# Antibody variants against an (S)-ureidoglycine aminohydrolase cupin domain-containing protein

The target is an (S)-ureidoglycine aminohydrolase cupin domain-containing protein from Alphaproteobacteria.

Target sequence: MVGEPKHRTWNVEDDGEGTYAGLWESTPGEWRIEYDEWEFCHIISGEGTVTHDDGTTLRYGPGDAFVLRPGFRGTWRVDLTTRKHYVIRT

Starting antibody Fv, with heavy (HC) and light (LC) chains each numbered sequentially: VH: QVQLLESGGKLVKPGGSLRLSCAASGFTSKAPDSIWIRQAPGKGLEWISYIDVIHKYVIYADSLMGRFTISRDNAKNSLYLQMNSLRTEDTAVYYCARAESLEDDNGKFFSFLGHWGQGTLVTVSS VL: DIVMTQSPLSLPVTPGEPASISCRSSQSLLDSDGDDELEWYLQKPGQSPQLLIYLASNRASGVPDRFSGSGSGTDFTLKISRVEAEDAGVYYCMQDSWNIGTFGGGTKVEIK

This is the structural model for those sequences.
């Protein structure tokens, strides 16, 4: 983990069967992410970069949407405090 | 009817270890944001630890750095607190709690500690 | 660390009279959405704490309308318009900015 990012989650859906949805926020920093789940991300505000271990990168800004799929391994870097809606399926 | 039930509180000597459990029943949710809170005899409430299982994130109160470990077994719908190097000032009733998050009619998200257990007493004494 | 300071520490009240409890935070509790991450809880004698107010001013389900929360930023107030015997107990404010909690020291409301 690089920097001292602070994270905050408001999870408003947990069906007991692996579906989650809510709001997430992080201040600037960089940390490793390893997904065994499926996640839809809709960026409300902020800027950053999601980088796969193979070097493929996605730079995001407000209004962008993307999916992280099972098997994704890489890093999430927040440059400006990021707020996203998410839907997770495990 | 939903319920949180703490267990494992007992008398231990200073320097000892103890694991507390919190069993949940009646809840649909299996990966809640979960908190340990304690209350020393005659004193106020002290928030001590938080876990977000979805994002794999834990927080501890600074005063407890390195001595306590929060964990969760989602299959058993159970929350744990491993307490090591216990001191007399750790004597308290320990509560587990669940944070609830909701979205209101205007799309505003908010959280609060909506469910609390009954507490389990830990006494640390020579 | 955020420090939460409550006053008064003890508040004897005659039934039917108003009560007012102050809570101050060492840092602003406004989140990026403009909401204050501040809750009020009541711990009645021999019971676990129960939620009264969330986001500084919203009554939790089942909480009588004689309870109201106000304030923003660093200064917050819980008011009871007419105290009833069942309102006795210790009142706590709590901040939970960034999922890090801190309780105030508590205010013991006693019915005279």
């Amino acid at each position: 983990m690089v920097g001292e990012p602070k994270h905050r989650t408001w999870n408003v859906e947990d069906d007991g069967e692996g579906t989650y949805a809510g709001l997430w926020e992080s201040t600037p920093g960089e940390w490793r992410i390893e997904y065994d789940e499926w996640e839809f991300c809709h960026i409300i505000s902020g800027e950053g970069t999601v980088t796969h271990d193979d070097g493929t990168t996605l730079r995001y800004g407000p209004g962008d949407a993307f999916v992280l799929r099972p098997g994704f391994r890489g890093t999430w870097r927040v440059d400006l405090t990021t707020r996203k809606h998410y839907v997770i399926r495990t | 009817q939903v319920q949180l039930l703490e267990s494992g509180g007992k008398l231990v000597k200073p320097g000892g270890s103890l694991r507390l459990s919190c069993a949940a029943s009646g809840f649909t949710s299996k990966a809640p944001d979960s908190i340990w809170i304690r209350q020393a005899p005659g004193k106020g409430l002290e928030w001590i630890s938080y876990i977000d299982v979805i994002h794999k994130y834990v927080i501890y109160a600074d005063s407890l750095m390195g001595r306590f470990t929060i964990s969760r077994d989602n299959a058993k719908n159970s929350l744990y607190l491993q307490m090591n190097s216990l001191r007399t000032e750790d004597t308290a009733v320990y509560y587990c709690a669940r944070a609830e998050s909701l979205e209101d009619d205007n799309g505003k998200f908010f959280s609060f500690l909506g469910h609390w257990g009954q507490g389990t007493l830990v006494t640390v004494s020579s | 660390d955020i420090v939460m300071t409550q006053s008064p520490l003890s508040l004897p009240v005659t039934p039917g009279e108003p009560a007012s409890i102050s809570c101050r935070s060492s840092q602003s509790l406004l989140d990026s959405d403009g909401d204050d991450e501040l809750e009020w809880y009541l711990q009645k004698p021999g019971q676990s704490p129960q939620l009264l107010i969330y986001l500084a001013s919203n009554r939790a389900s089942g909480v009588p309308d004689r309870f109201s929360g106000s304030g923003s930023g660093t200064d917050f107030t819980l008011k009871i318009s007419r105290v009833e015997a069942e309102d006795a107990g210790v009142y706590y404010c709590m901040q939970d900015s960034w999922n890090i909690g801190t309780f105030g020291g508590g205010t013991k409301v006693e019915i005279k």

Every structure and effect here comes from comparing computed models, and none is measured.

## 1. HC F109Y

What would you expect HC F109Y to do to binding strength? Probably nothing: the prediction matches the starting design, which remains the template, our best design so far.

HC Phe109, in CDR-H3, rests against the target's Trp10, Val12, Gly22 and Leu23. (Residues without a chain label are always the target's.) Tyrosine keeps the ring on this mostly hydrophobic patch, loses touch with Gly22 and adds a hydrogen bond to His85. A hydroxyl must shed water to make such a bond, which may explain the even trade.

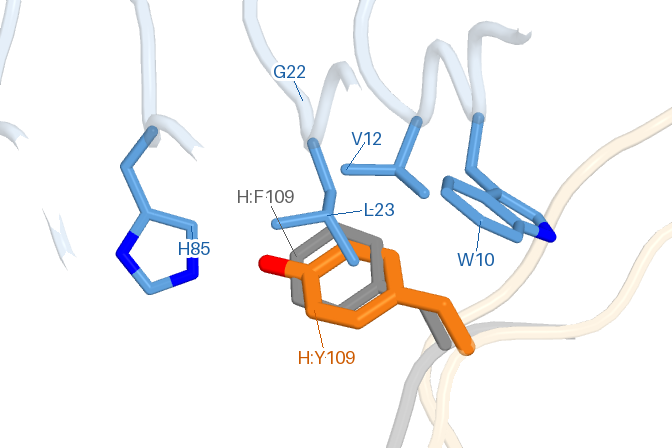
HC F109Y beside Trp10, Val12, Leu23 and His85, with the old side chain gray, the new one orange and target residues blue. Here and below, any dashes link polar atoms that lie close in one sampled model; the discussion ignores those that don't recur across predictions.

## 2. LC E37G/N99K

What happens to binding when the antibody carries LC E37G/N99K? It is predicted to stay level, so the template is unchanged.

LC Glu37, in CDR-L1, forms a salt bridge with Arg8, whereas glycine makes no lasting contact. In CDR-L3, LC Lys99 does what the asparagine did, leaning on Arg8 and hydrogen bonding to the Thr9 backbone. The salt bridge seems dispensable, unless the lysine offsets its loss.

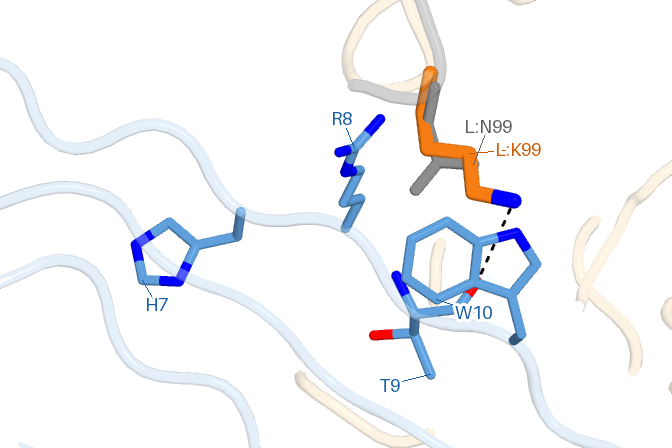
LC N99K with the target's His7, Arg8, Thr9 and Trp10.

## 3. HC T28I/S29V

Does binding rise after HC T28I/S29V? No, it is predicted to fall, and the variant is dropped.

In CDR-H1, HC Thr28 touches Asp15 and HC Ser29 touches Asp14. Valine keeps the Asp14 contact, but isoleucine has no steady partner. Hydrophobic side chains plausibly suit this acidic stretch less well than small polar ones, though either replacement could be responsible.

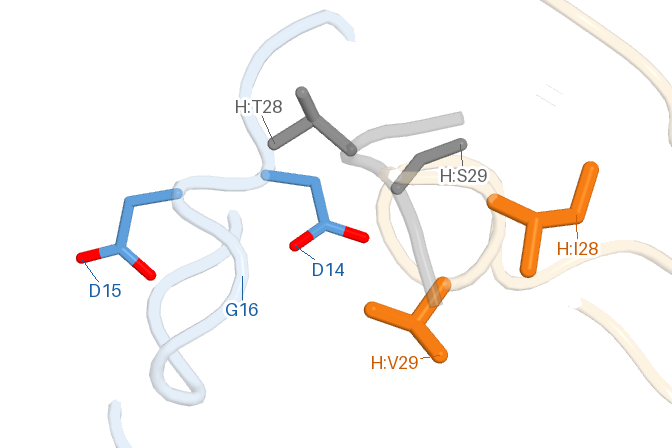
HC T28I/S29V near the target's Asp14, Asp15 and Gly16.

## 4. HC Y57D/S111N

What affinity change is expected for HC Y57D/S111N? None to speak of in the model, so the template stays.

HC Tyr57, in CDR-H2, lies against His7, which aspartate only grazes. In CDR-H3, HC Ser111 hardly reaches the target, while asparagine hydrogen bonds to the Thr9 backbone and contacts Trp10. HC Ser101 also gains a hydrogen bond to the Asn11 backbone, and LC Asp31 a salt bridge with Arg8. These additions may offset the lost ring, or none of the changes may matter much.

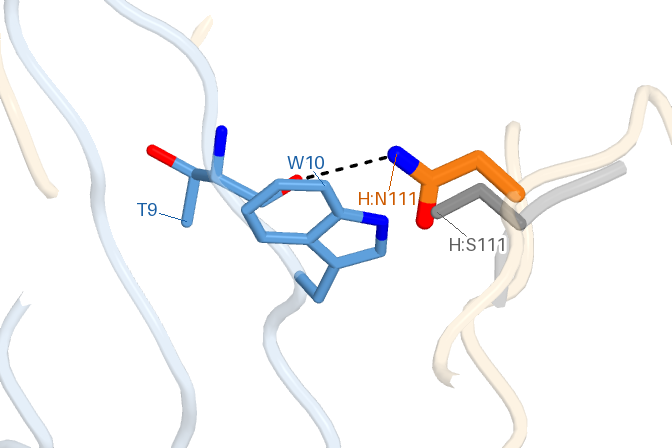
HC S111N beside the target's Thr9 and Trp10.

## 5. HC S101G

Is the HC S101G variant better, worse or a tie? Worse, by prediction, and it is set aside.

HC Ser101, in CDR-H3, sits against Trp10 and Asn11. Glycine gives up Trp10 and only brushes Asn11 and Val12. Removing the side chain probably leaves a gap, and glycine's flexibility may also loosen the loop.

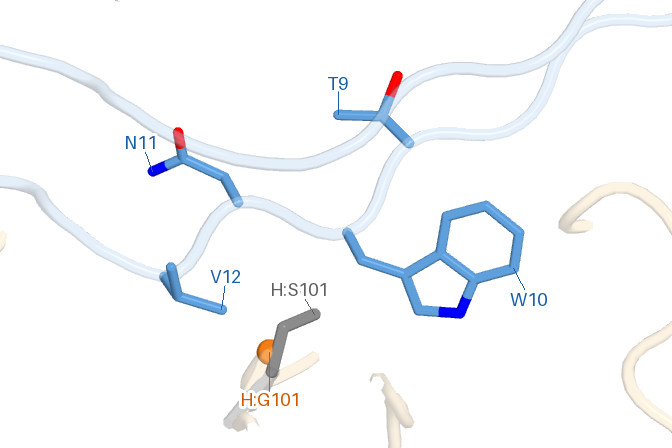
HC S101G next to the target's strand from Thr9 to Val12.

## 6. HC Y57L

Does HC Y57L disrupt association with the target? No, predicted association is unaffected, and we keep the template.

Leucine makes only glancing contact with His7, where the tyrosine rested, and nearby HC His55 loses its hydrogen bond to Thr9. Together with the aspartate variant, this suggests that the ring at HC 57 contributes little.

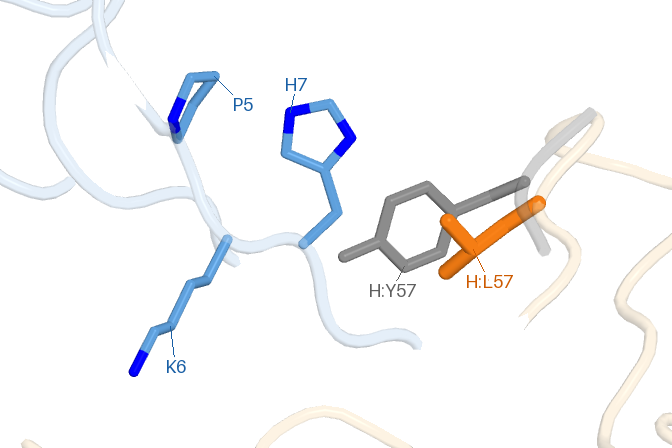
HC Y57L near the target's Pro5, Lys6 and His7.

## 7. HC F109Y/LC E37Y

What should HC F109Y/LC E37Y do to binding strength? Strengthen it, according to the model. This variant becomes the template, and both replacements carry forward.

HC Tyr109 again covers Trp10, Val12 and Leu23, trading the Gly22 contact for a hydrogen bond to His85. LC Tyr37 gives up glutamate's salt bridge with Arg8 and settles against Trp10, so both chains now bring a ring to that tryptophan. Meanwhile, LC Asp31 takes over the pairing with Arg8.

Since HC F109Y alone was neutral, the gain appears to need LC E37Y. Whether that replacement works alone or depends on HC Tyr109 is untested.

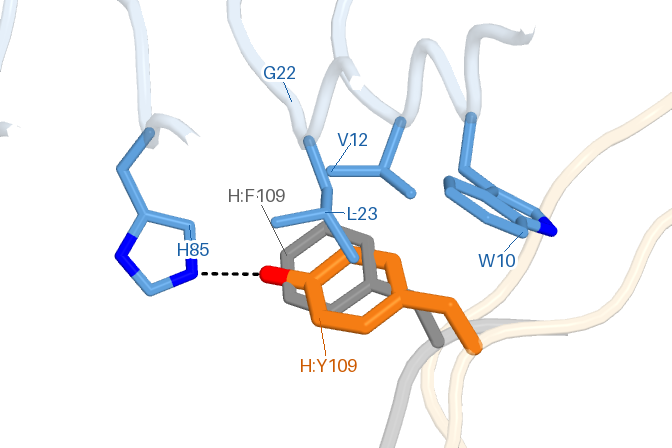
HC F109Y with the target's Trp10, Val12, Leu23 and His85.

## 8. HC T28N

How does binding respond to HC T28N? It probably stays level, and the replacement is not kept.

Threonine rests on Asp15, while asparagine merely skims Asp14, Asp15 and Gly16. Close contact from this CDR-H1 position seems unnecessary, at least with a polar side chain in place.

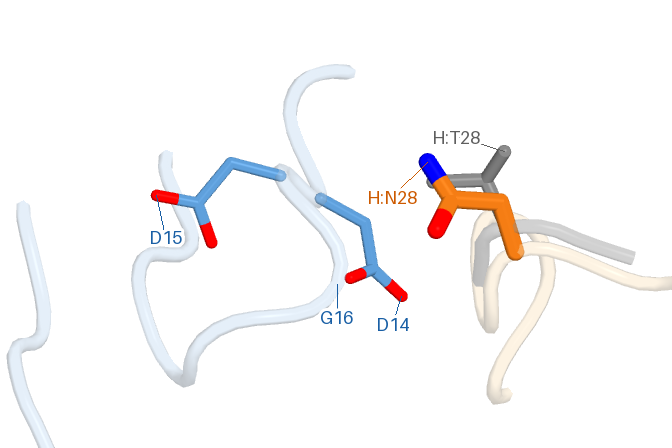
HC T28N alongside the target's Asp14, Asp15 and Gly16.

## 9. HC S101A/F110Y

Does binding rise with HC S101A/F110Y? No, the prediction stays flat, and the template stands.

HC Ala101 loses serine's contact with Asn11 but holds on to Trp10. At HC 110, also in CDR-H3, either ring only grazes Trp10. Alanine is tolerated here whereas glycine was not, which suggests that HC 101 needs a small side chain more than a hydroxyl, although the second replacement and newer template blur the comparison.

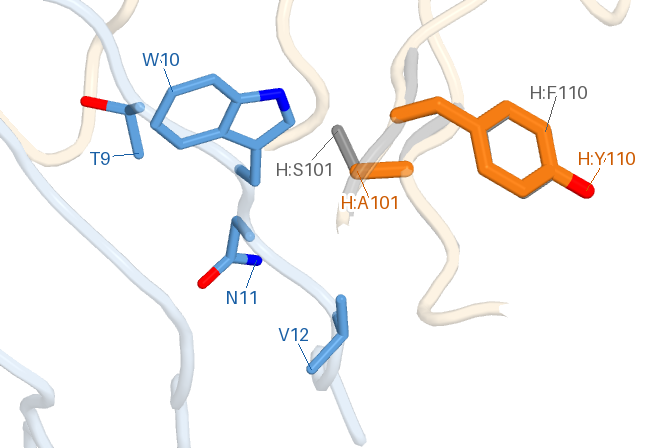
HC S101A/F110Y by the target's Thr9, Trp10, Asn11 and Val12.

## 10. LC Y37F

What is the expected affinity change for LC Y37F? A predicted decrease, so the template keeps its tyrosine.

Phenylalanine still contacts Trp10 and also touches Arg8, but HC Tyr109 loses its hydrogen bond to His85. Only a hydroxyl has been removed, so a ring alone seems insufficient at LC 37. The hydroxyl may help position the surrounding side chains, though it makes no evident hydrogen bond to the target itself.

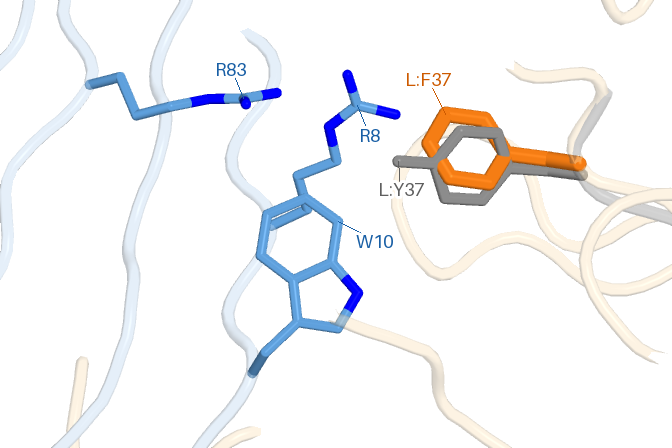
LC Y37F among the target's Arg8, Trp10 and Arg83.

## 11. HC D33Q

Does HC D33Q come out better, worse or tied? Better, in the prediction. It joins the two tyrosines in a new template.

HC Asp33, in CDR-H1, scarcely reaches Thr9. Glutamine is a carbon longer and hydrogen bonds to the Thr9 backbone. Its neutral amide can donate as well as accept hydrogen bonds, which likely suits a strand backbone better than a short carboxylate. HC Thr28 loses its contact with Asp15, another sign that this contact is expendable.

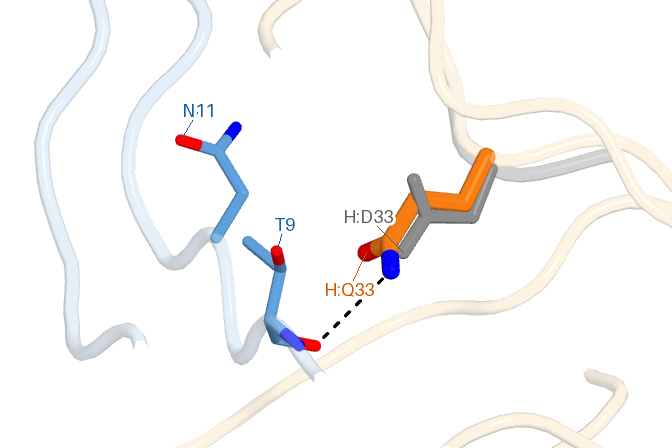
HC D33Q beside the target's Thr9 and Asn11.

## 12. LC N99W

Does LC N99W disrupt the complex? No, association is computed to be about the same, and the template keeps asparagine.

LC Asn99 contacts Arg8 and hydrogen bonds to the Thr9 backbone, whereas tryptophan just brushes His7. HC Lys56 also loses a hydrogen bond to the Glu34 backbone. The backbone of LC Ser97 gains one to Arg8, which may compensate, but the contacts do not fully explain this tolerance.

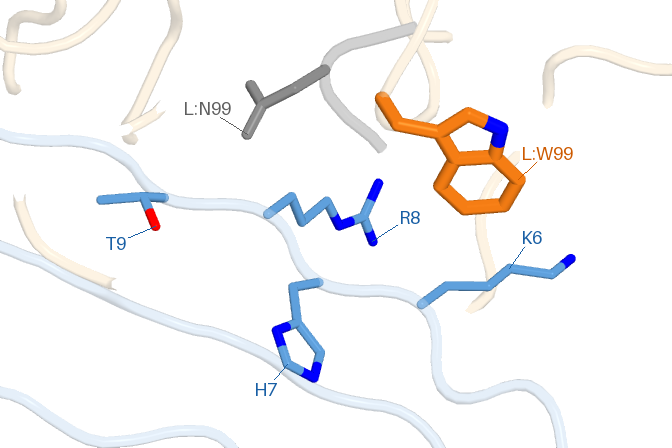
LC N99W near the target's Lys6, His7, Arg8 and Thr9.

## 13. HC I54F/S101T

What would you expect of binding strength with HC I54F/S101T? It probably weakens, and neither replacement is kept.

HC Ile54, in CDR-H2, fits against Asn11 and Tyr20, while phenylalanine contacts Tyr20 and Thr90. HC Thr101 keeps Trp10 but exchanges Asn11 for Val12.

The neighbors shift too. HC Ser29 gains a hydrogen bond to Asp14, and HC Asp52 and HC Val53 press against Thr9 and Asn11, respectively. However, the backbones of HC Lys30 and HC Ala31 stop hydrogen bonding to Asp14, and HC His55 loses its bond to Thr9. Added bulk may be displacing the loops, though we cannot tell which replacement does it.

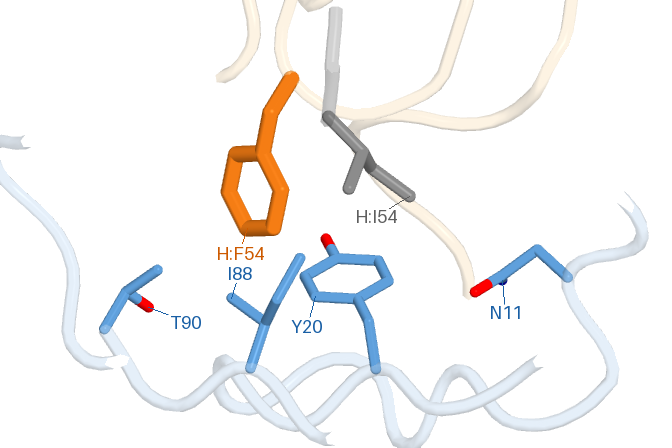
HC I54F with the target's Asn11, Tyr20, Ile88 and Thr90.

## 14. HC L102G/S111N

What happens to binding with HC L102G/S111N? The model has it staying level, so the template is retained.

In CDR-H3, HC Leu102 only skims Val12, and glycine is similarly marginal. HC Asn111 again reaches the Thr9 backbone, which serine hardly touches. HC Ser101 gains a hydrogen bond to the Asn11 backbone, and LC Asp31 a salt bridge with Arg83. In exchange, HC Ser101 leaves Trp10 and HC Tyr109 loses its bond to His85. Gains and losses may cancel, so losing the His85 bond need not be costly.

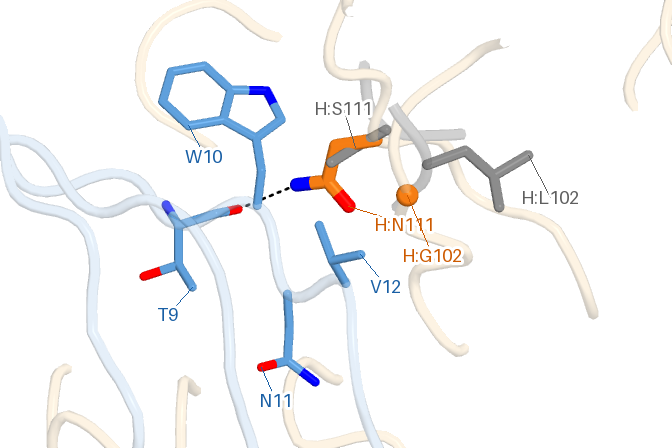
HC L102G/S111N along the target's strand from Thr9 to Val12.

## 15. HC S29I/LC D33Q

Does binding rise after HC S29I/LC D33Q? No, it falls in the model, and the template stays.

HC Ile29 loses serine's contact with Asp14, and the backbone hydrogen bonds from HC Lys30 and HC Ala31 to Asp14 disappear. In CDR-L1, LC Gln33 still touches Arg83 but cannot form aspartate's salt bridge. LC Asp31 picks up a bridge to Arg83 and LC Tyr37 adds contact with Arg8, evidently without making up the difference. The disturbed hold on Asp14 is a plausible cause, but the lost charge may also contribute.

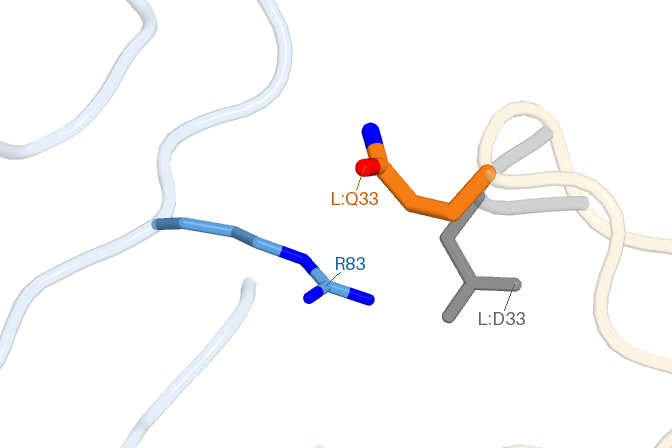
LC D33Q beside the target's Arg83.

## What this target wants from a binder

The best design is variant 11, carrying HC D33Q/F109Y and LC E37Y. Its predicted binding is far better than that of the starting antibody, and its interface is modelled with confidence.

Final sequence: VH: QVQLLESGGKLVKPGGSLRLSCAASGFTSKAPQSIWIRQAPGKGLEWISYIDVIHKYVIYADSLMGRFTISRDNAKNSLYLQMNSLRTEDTAVYYCARAESLEDDNGKYFSFLGHWGQGTLVTVSS VL: DIVMTQSPLSLPVTPGEPASISCRSSQSLLDSDGDDYLEWYLQKPGQSPQLLIYLASNRASGVPDRFSGSGSGTDFTLKISRVEAEDAGVYYCMQDSWNIGTFGGGTKVEIK

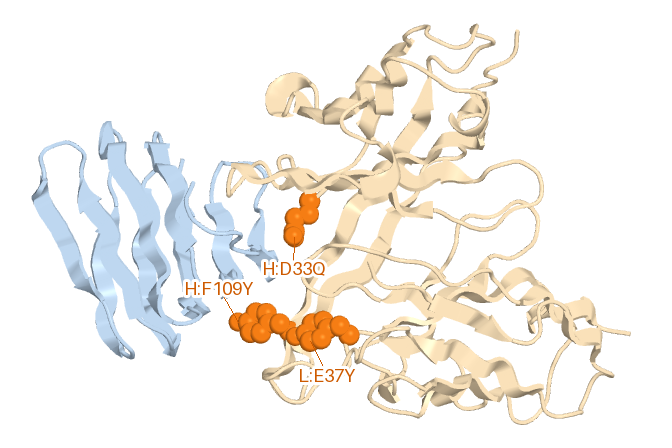
The final complex, with the target pale blue, the antibody pale orange and side chains that differ from the start as orange spheres.

The interface centers on the target's strand from His7 to Val12. Around Trp10, the predictions favor tyrosine at LC 37, an aromatic ring at HC 109 (tyrosine in the best design) and a small side chain, serine or perhaps alanine, at HC 101. Against the Thr9 backbone, they favor glutamine over aspartate at HC 33.

They also favor leaving CDR-H1 seated on Asp14, with serine at HC 29 and the backbone hydrogen bonds of HC Lys30 and HC Ala31 intact. HC Ile54 covers Asn11 and Tyr20, while LC Asp31 and LC Asp33 supply negative charge for Arg8 and Arg83. HC Asp52 and HC His55 bond to Thr9, and LC Trp98 spans Lys6 to Arg8, Glu25 and Thr27, though these three positions were never varied.

The predictions argue against glycine at HC 101 and phenylalanine at LC 37. Less certainly, because the replacements came in pairs, they disfavor branched hydrophobic residues at HC 28 and 29, extra bulk at HC 54 and 101, and removing the charge at LC 33. HC 57 and LC 99 look tolerant, and extra hydrogen bonds do not reliably improve predicted binding.